# Nanobody variants against a DUF2493 domain-containing protein

Target, a DUF2493 domain-containing protein: MKYLAVVGSRGYIDSDFIFLVLDALFTEYMYEGIVSGGCKNSPDEIAAIYANLNNIPLLEIKPNWKQYGKSAGFKRNVEIWDNAHSGVAFWDGVSKGTKHSFYIAKSQNKDIIIFKGKELYE

Starting nanobody, numbered sequentially along the chain: QLQLVESGGGLVQAGGSLRLSCTASGSATYMGWFRQGPGKEREFVAVIIIKTGKTYYVDSVKGRFTISRDNAKNTLYLQMNSLKSEDTAVYYCAALVFRYYKASMYWGKGTRVTVSS

The two are predicted to dock like this:
């Protein structure tokens, strides 16, 4: 199944730009669903709205803080990428959690398109 | 290698209008405009998704700027109305191309817009 990972920085909430990018990706590629971390006040929340509006399956993988404590975010990010074919990131340029997700995608040999603000980050 | 050539920049008085053009040598997933004002970082202005025609604008230009495309000429336009001194910038045409689940962004050399008060 071809799921798009959507990851991004808390506070990156430009819904118009995120919708534009998701529209472009779903127009260009035959993604079957979205996988995200389910975070509020982040691209995850906007991706959930997008998925609902377009009847796209959504898999949200939330951290298990009770079981894993401080490592829950890392383990959740690995699980997101385990369920993704490829992904897109919306990064404020400073968030370490979002940057860590780039590392996981690369370590799994999975393509990721990264926006720092509204420009492509290479 | 996608090539982008901008034109239409110039000097215009506040409240005036200007139309920028950008001719592309090939196809893109979306095309748009960014701008860089004196002493500022480059900022997003507007974009159009080529296949769907959907458009998105930065808040500061909504209602004043209109992005459009002539598919036959492979040319992108930015109609700028009600220009303000804060619109003074070098305007860059940009194109995003998706290939094999990766992206490349291509940039023109820019066209200067100066809005005098």
């Amino acid at each position: 199944m071809k799921y798009l990972a959507v990851v991004g920085s808390r506070g990156y909430i430009d819904s118009d730009f995120i919708f534009l990018v998701l529209d472009a990706l779903f127009t260009e590629y035959m993604y079957e669903g979205i996988v995200s971390g389910g975070c509020k006040n982040s691209p995850d929340e906007i991706a959930a709205i997008y998925a609902n509006l377009n009847n796209i399956p959504l898999l949200e993988i939330k951290p298990n803080w009770k079981q894993y404590g401080k490592s829950a975010g890392f383990k959740r990010n690995v699980e997101i990428w385990d369920n993704a074919h490829s992904g897109v990131a919306f990064w404020d340029g400073v968030s370490k959690g979002t940057k860590h997700s780039f590392y996981i995608a690369k370590s799994q040999n999975k393509d990721i398109i990264i926006f720092k603000g509204k420009e492509l980050y290479e | 290698q996608l090539q982008l050539v901008e034109s239409g920049g110039g000097l215009v008085q506040a409240g005036g209008s200007l139309r920028l053009s950008c001719t592309a040598s090939g196809s893109a997933t979306y095309m748009g405009w960014f701008r860089q004002g004196p002493g500022k970082e480059r900022e997003f202005v507007a974009v159009i998704i080529i296949k769907t025609g959907k458009t998105y604008y930065v808040d500061s230009v909504k209602g004043r700027f209109t992005i459009s495309r002539d598919n036959a000429k492979n040319t992108l336009y930015l109609q700028m109305n009600s220009l303000k001194s804060e619109d003074t910038a070098v305007y860059y045409c940009a194109a995003l191309v998706f290939r094999y689940y990766k992206a490349s962004m291509y940039w023109g050399k820019g066209t200067r817009v100066t809005v005098s008060s």

All structures and binding effects described here were computed, not measured.

## 1. T29Y

Binder T29, in CDR1, only grazed target A24 and E28. With tyrosine there, predicted affinity was far lower. The complex could not be modelled reliably; perhaps the large ring did not fit beside the target helix.

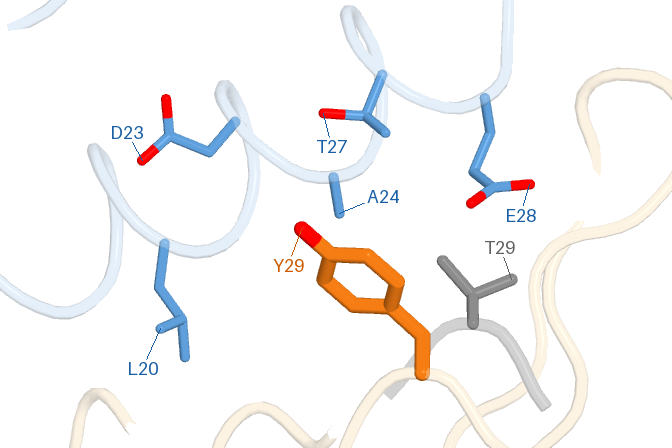
T29Y near target L20, D23, A24, T27 and E28, with the old side chain gray, the new one orange and target residues blue. In every panel, a dashed line is a polar contact in that particular model; only those that persist from model to model count as bonds in the text.

## 2. V47M/F98D

In the binder, framework V47 rested on target L20, and CDR3 residue F98 lay against target A24, L25, E28, Y29 and I113. The modelled interaction got much weaker. No dependable pose emerged. Placing a carboxylate in a largely hydrophobic patch was a likely cause, though neither swap was tested alone.

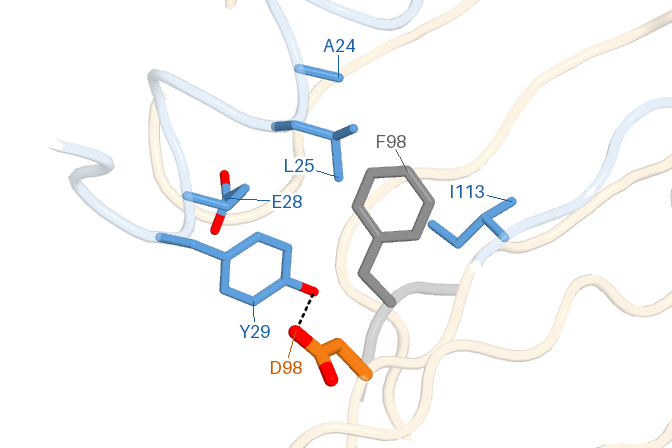
F98D with target A24, L25, E28, Y29 and I113.

## 3. T29S/M105V

Binder T29 brushed target A24 and E28, while M105 in CDR3 leaned on target L120. This design was expected to be a far weaker binder. S29 skimmed only E28 and V105 still met L120. Binder K54 gained packing with target D23, but binder F34 lost target K118. Valine may have filled methionine's space poorly, although the two effects could not be separated.

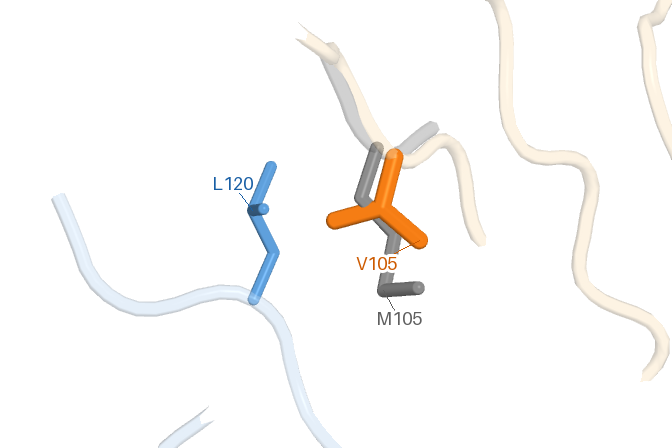
M105V beside target L120.

## 4. A103N

The methyl group of A103, in CDR3, was tucked against target I113 and L120. Asparagine was predicted to be very harmful. It hydrogen-bonded to target Y29 and kept I113 but lost L120. Among other shifts, binder Y101 lost its hydrogen bond to target K2. A larger, polar group probably disturbed a snug hydrophobic fit.

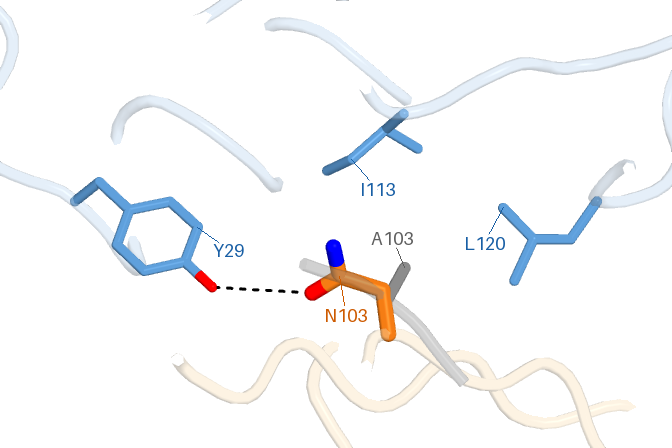
A103N among target Y29, I113 and L120.

## 5. R99K/Y100N

In CDR3, R99 made a backbone hydrogen bond to target Y29, and Y100 lightly touched target Y29 and D111. Predicted affinity was higher, and this design replaced the start as the current lead. Both new residues kept those contacts, while binder Y56 lost target F19. The contacts did not explain the gain, and neither swap could be credited alone.

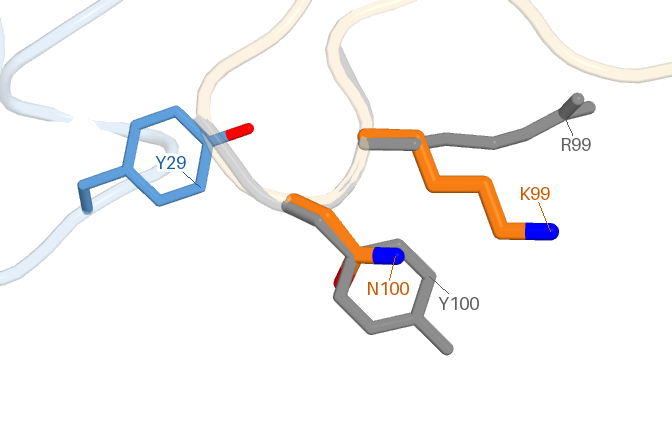
R99K/Y100N next to target Y29.

## 6. K102H

Binder K102 lay against target D111 and formed a salt bridge with it. Histidine made the modelled interaction weaker. It still touched D111, but a hydrogen bond replaced the salt bridge, suggesting that a full positive charge suited this acidic spot better.

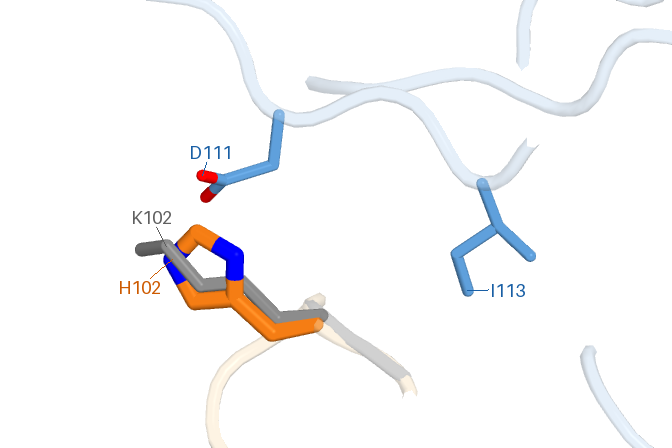
K102H with target D111 and I113.

## 7. N100S

The current lead's N100 made only glancing contact with target Y29 and D111. Predicted affinity was lower with serine. Its contacts were equally faint and offered no explanation.

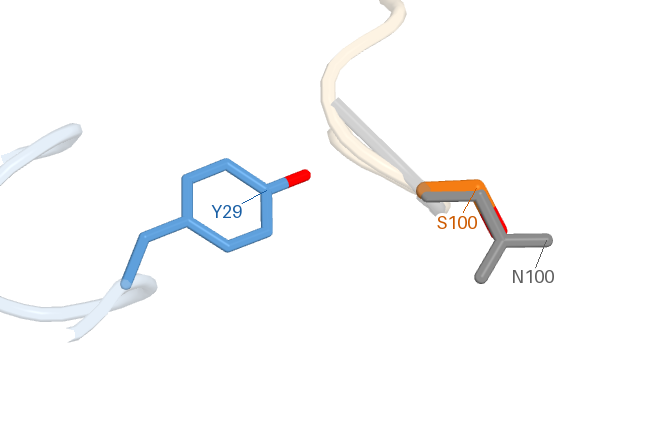
N100S near target Y29.

## 8. M105K

Binder M105, which sat against target L120, was changed on its own. The swap was predicted to be very harmful. Lysine still reached L120, so the cost may have come from holding a charge beside a hydrophobic side chain.

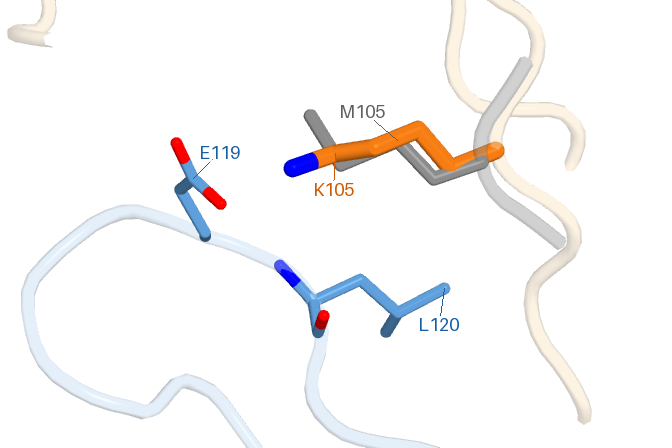
M105K with target E119 and L120.

## 9. M105L

The same binder methionine beside target L120 became leucine, another nonpolar residue. The modelled interaction got far weaker. L105 retained L120, and binder Y30 gained contact with target F115. Hydrophobicity alone seemed insufficient; methionine's flexible, unbranched shape may also have mattered.

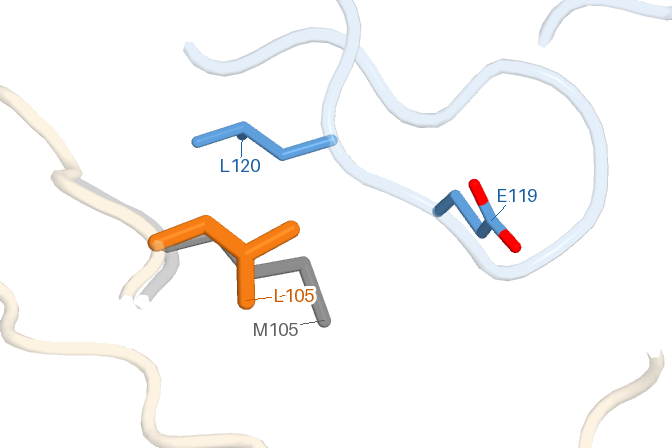
M105L with target E119 and L120.

## 10. A28G

A28, in the binder's CDR1, had no lasting contact with the target. The glycine design was expected to be a stronger binder and became the current lead. G28 made no lasting contact either. Extra backbone freedom may have let the loop settle, but the contacts gave no evidence of this.

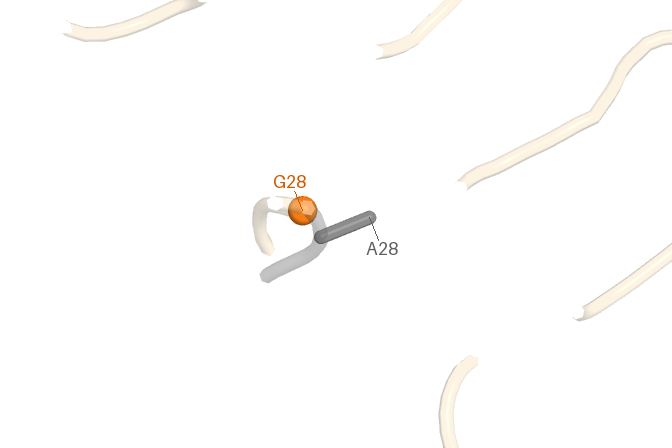
A28G, with no target residue close enough to draw.

## 11. Y56K

Binder Y56, at the edge of CDR2, covered target L20 and D23 and hydrogen-bonded to D23. Lysine left predicted affinity much lower. It kept L20 and formed a salt bridge with target D16, while binder K102 gained packing with target D111. These gains apparently could not replace the ring and its bond to D23.

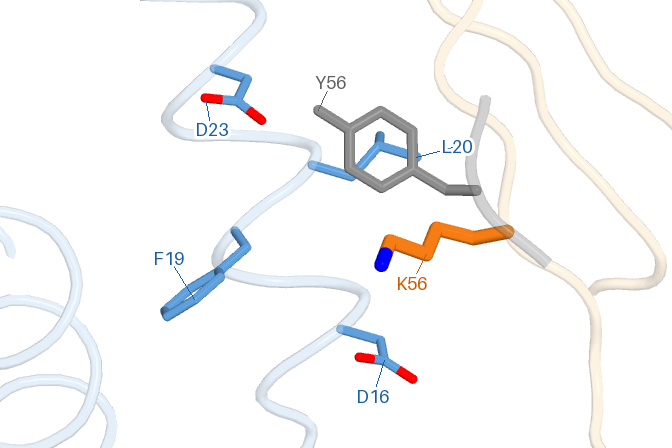
Y56K facing target D16, F19, L20 and D23.

## 12. K54N

K54, in CDR2, formed a salt bridge with target D23. A much weaker modelled interaction followed the swap. N54 scarcely reached target L20 and D23. Binder I49 lost target D23 and A24, binder Y56 shifted its packing from D23 to target D16, and binder F34 gained target K118 and E119. Losing the charge pair probably loosened the hold on the helix.

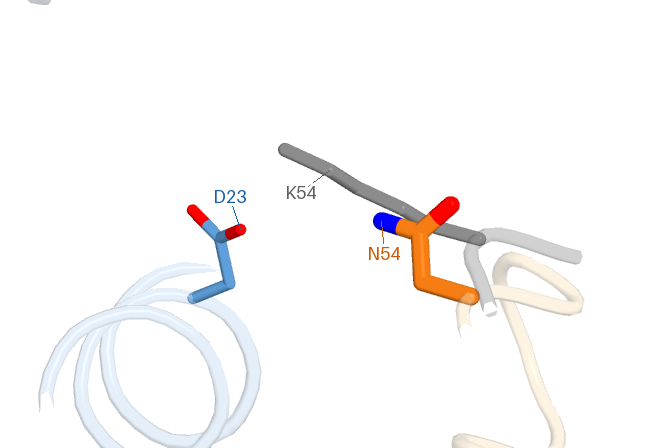
K54N beside target D23.

## 13. N100V/A103I

Binder N100 grazed target Y29 and D111, and binder A103 nestled against target I113 and L120. Together, the swaps were predicted to be very harmful. The binder could not be placed with confidence. Crowding at position 103 would agree with A103N, but valine may have contributed.

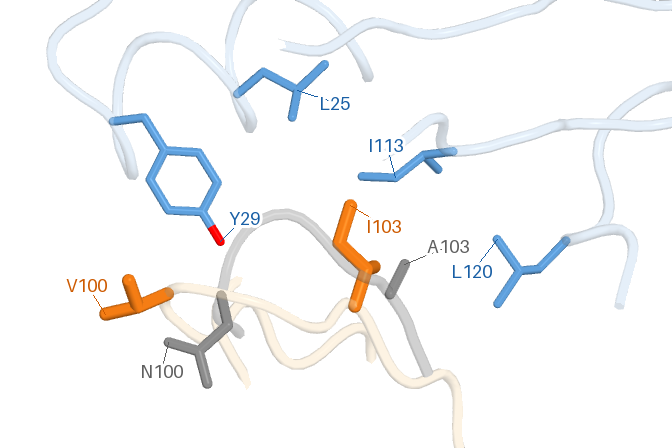
N100V/A103I laid onto the earlier design's pose, with target L25, Y29, I113 and L120.

## 14. Y56R

Arginine replaced binder Y56, which contacted target L20 and hydrogen-bonded to target D23. The result was expected to be a far weaker binder. R56 lay along target F19 and L20 and made a salt bridge with D23. As with lysine, a charge pair seemed a poor substitute for a rigid aromatic ring.

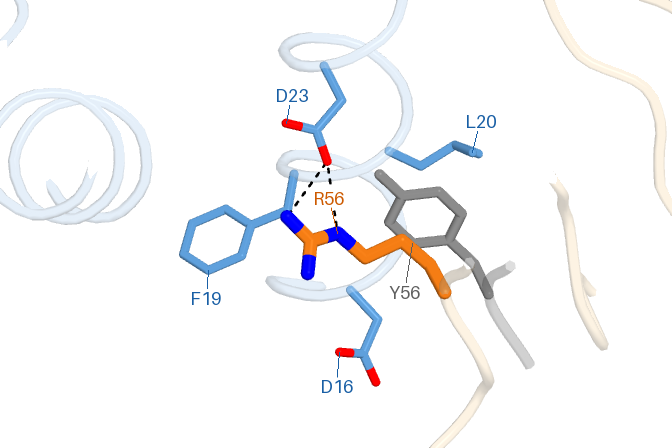
Y56R facing target D16, F19, L20 and D23.

## 15. S104F

S104, in CDR3, only skimmed target L120. Phenylalanine was predicted to be harmless but no real help, so the current lead stayed. The ring also just brushed L120, suggesting that it lay mostly outside the interface.

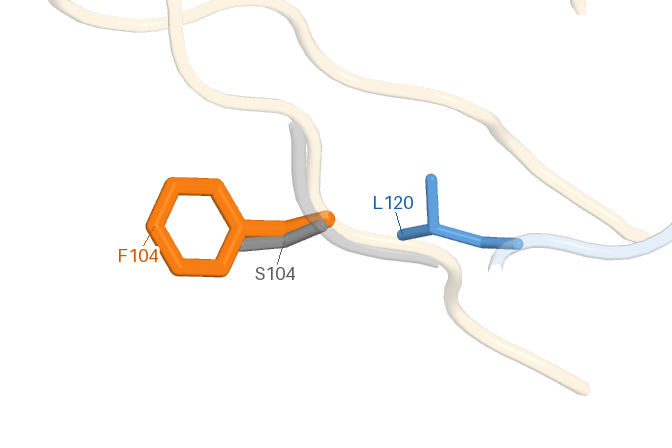
S104F near target L120.

## 16. Y101L

Binder Y101 sat among target K2, Y29, Y31, H85, S86 and D111, with a hydrogen bond to K2 and a backbone one to Y29. Predicted affinity was far lower with leucine. It kept the backbone bond and touched Y29, H85 and D111, but lost K2, Y31 and S86. This pocket likely needed tyrosine's reach and hydroxyl.

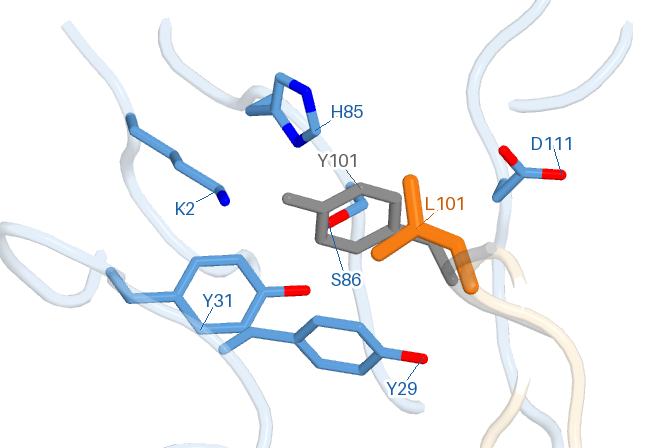
Y101L among target K2, Y29, Y31, H85, S86 and D111.

## 17. N100D

Binder N100, in marginal contact with target Y29 and D111, became aspartate. The modelled interaction was essentially unchanged, and the swap was not kept. D100 made a backbone hydrogen bond to Y29. Its resemblance to asparagine in shape may explain why it was tolerated better than serine.

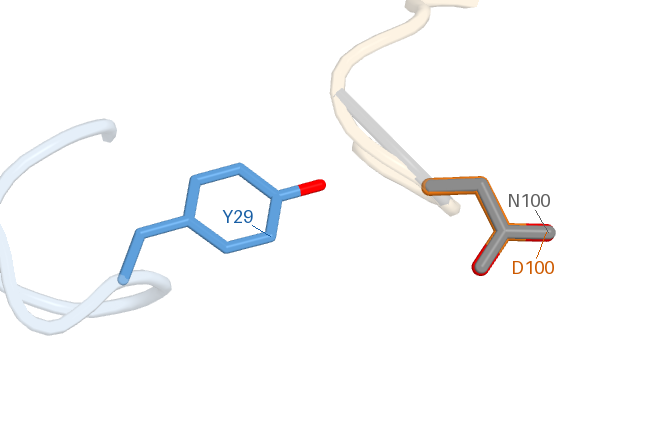
N100D near target Y29.

## 18. L96V

L96, at the base of CDR3, rested on target L120. Valine was predicted to be helpful, and this design became the current lead. V96 had no persistent target contact, but binder F34, K102 and M105 gained packing with target K118, D111 and E119, respectively. The shorter side chain may have let the surrounding surface sit closer.

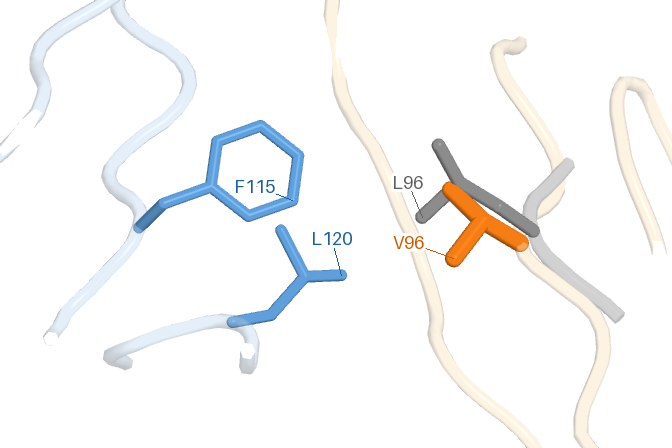
L96V with target F115 and L120.

## The resulting design

The best design carried A28G/L96V/R99K/Y100N. Its predicted affinity was far higher than the start's, and its interface was modelled with confidence.

Final sequence: QLQLVESGGGLVQAGGSLRLSCTASGSGTYMGWFRQGPGKEREFVAVIIIKTGKTYYVDSVKGRFTISRDNAKNTLYLQMNSLKSEDTAVYYCAAVVFKNYKASMYWGKGTRVTVSS

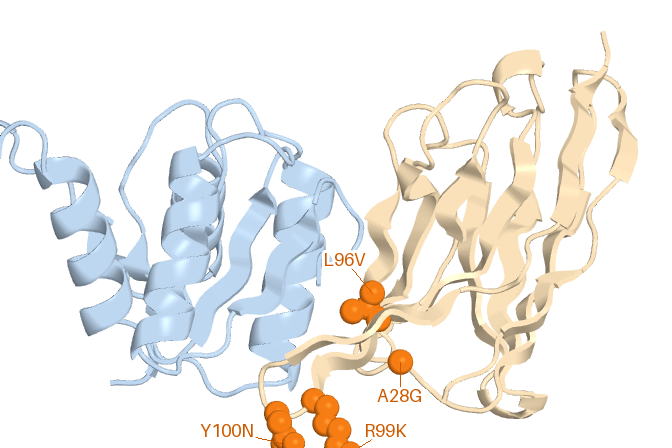
The final complex, with the target pale blue, the binder pale orange and side chains that differ from the start as orange spheres.

## What this target wants from a binder

The predictions favored aromatic anchors on the binder: Y101 in the pocket around target K2 and Y29, and Y56 over target L20 and D23. Binder F98 probably belonged with them, though it was never changed alone. They also favored lysines at binder 54 and 102, opposite target D23 and D111. Binder R42, K51 and K62 formed further, untested salt bridges with target E119, E28 and D16.

Near target I113 and L120, fit appeared to matter as much as hydrophobicity. The preferred binder residues were a small alanine at 103, a flexible methionine at 105 and valine rather than leucine at 96. At the margins, the models favored binder G28 and the K99/N100 pair, and tolerated D100 and F104.

The predictions argued against a bulky ring at binder 29, enlarging 103, placing branched or charged residues at 105, removing the positive charges at 54 and 102, and trading either anchoring tyrosine for a non-aromatic side chain, even one that gained a salt bridge.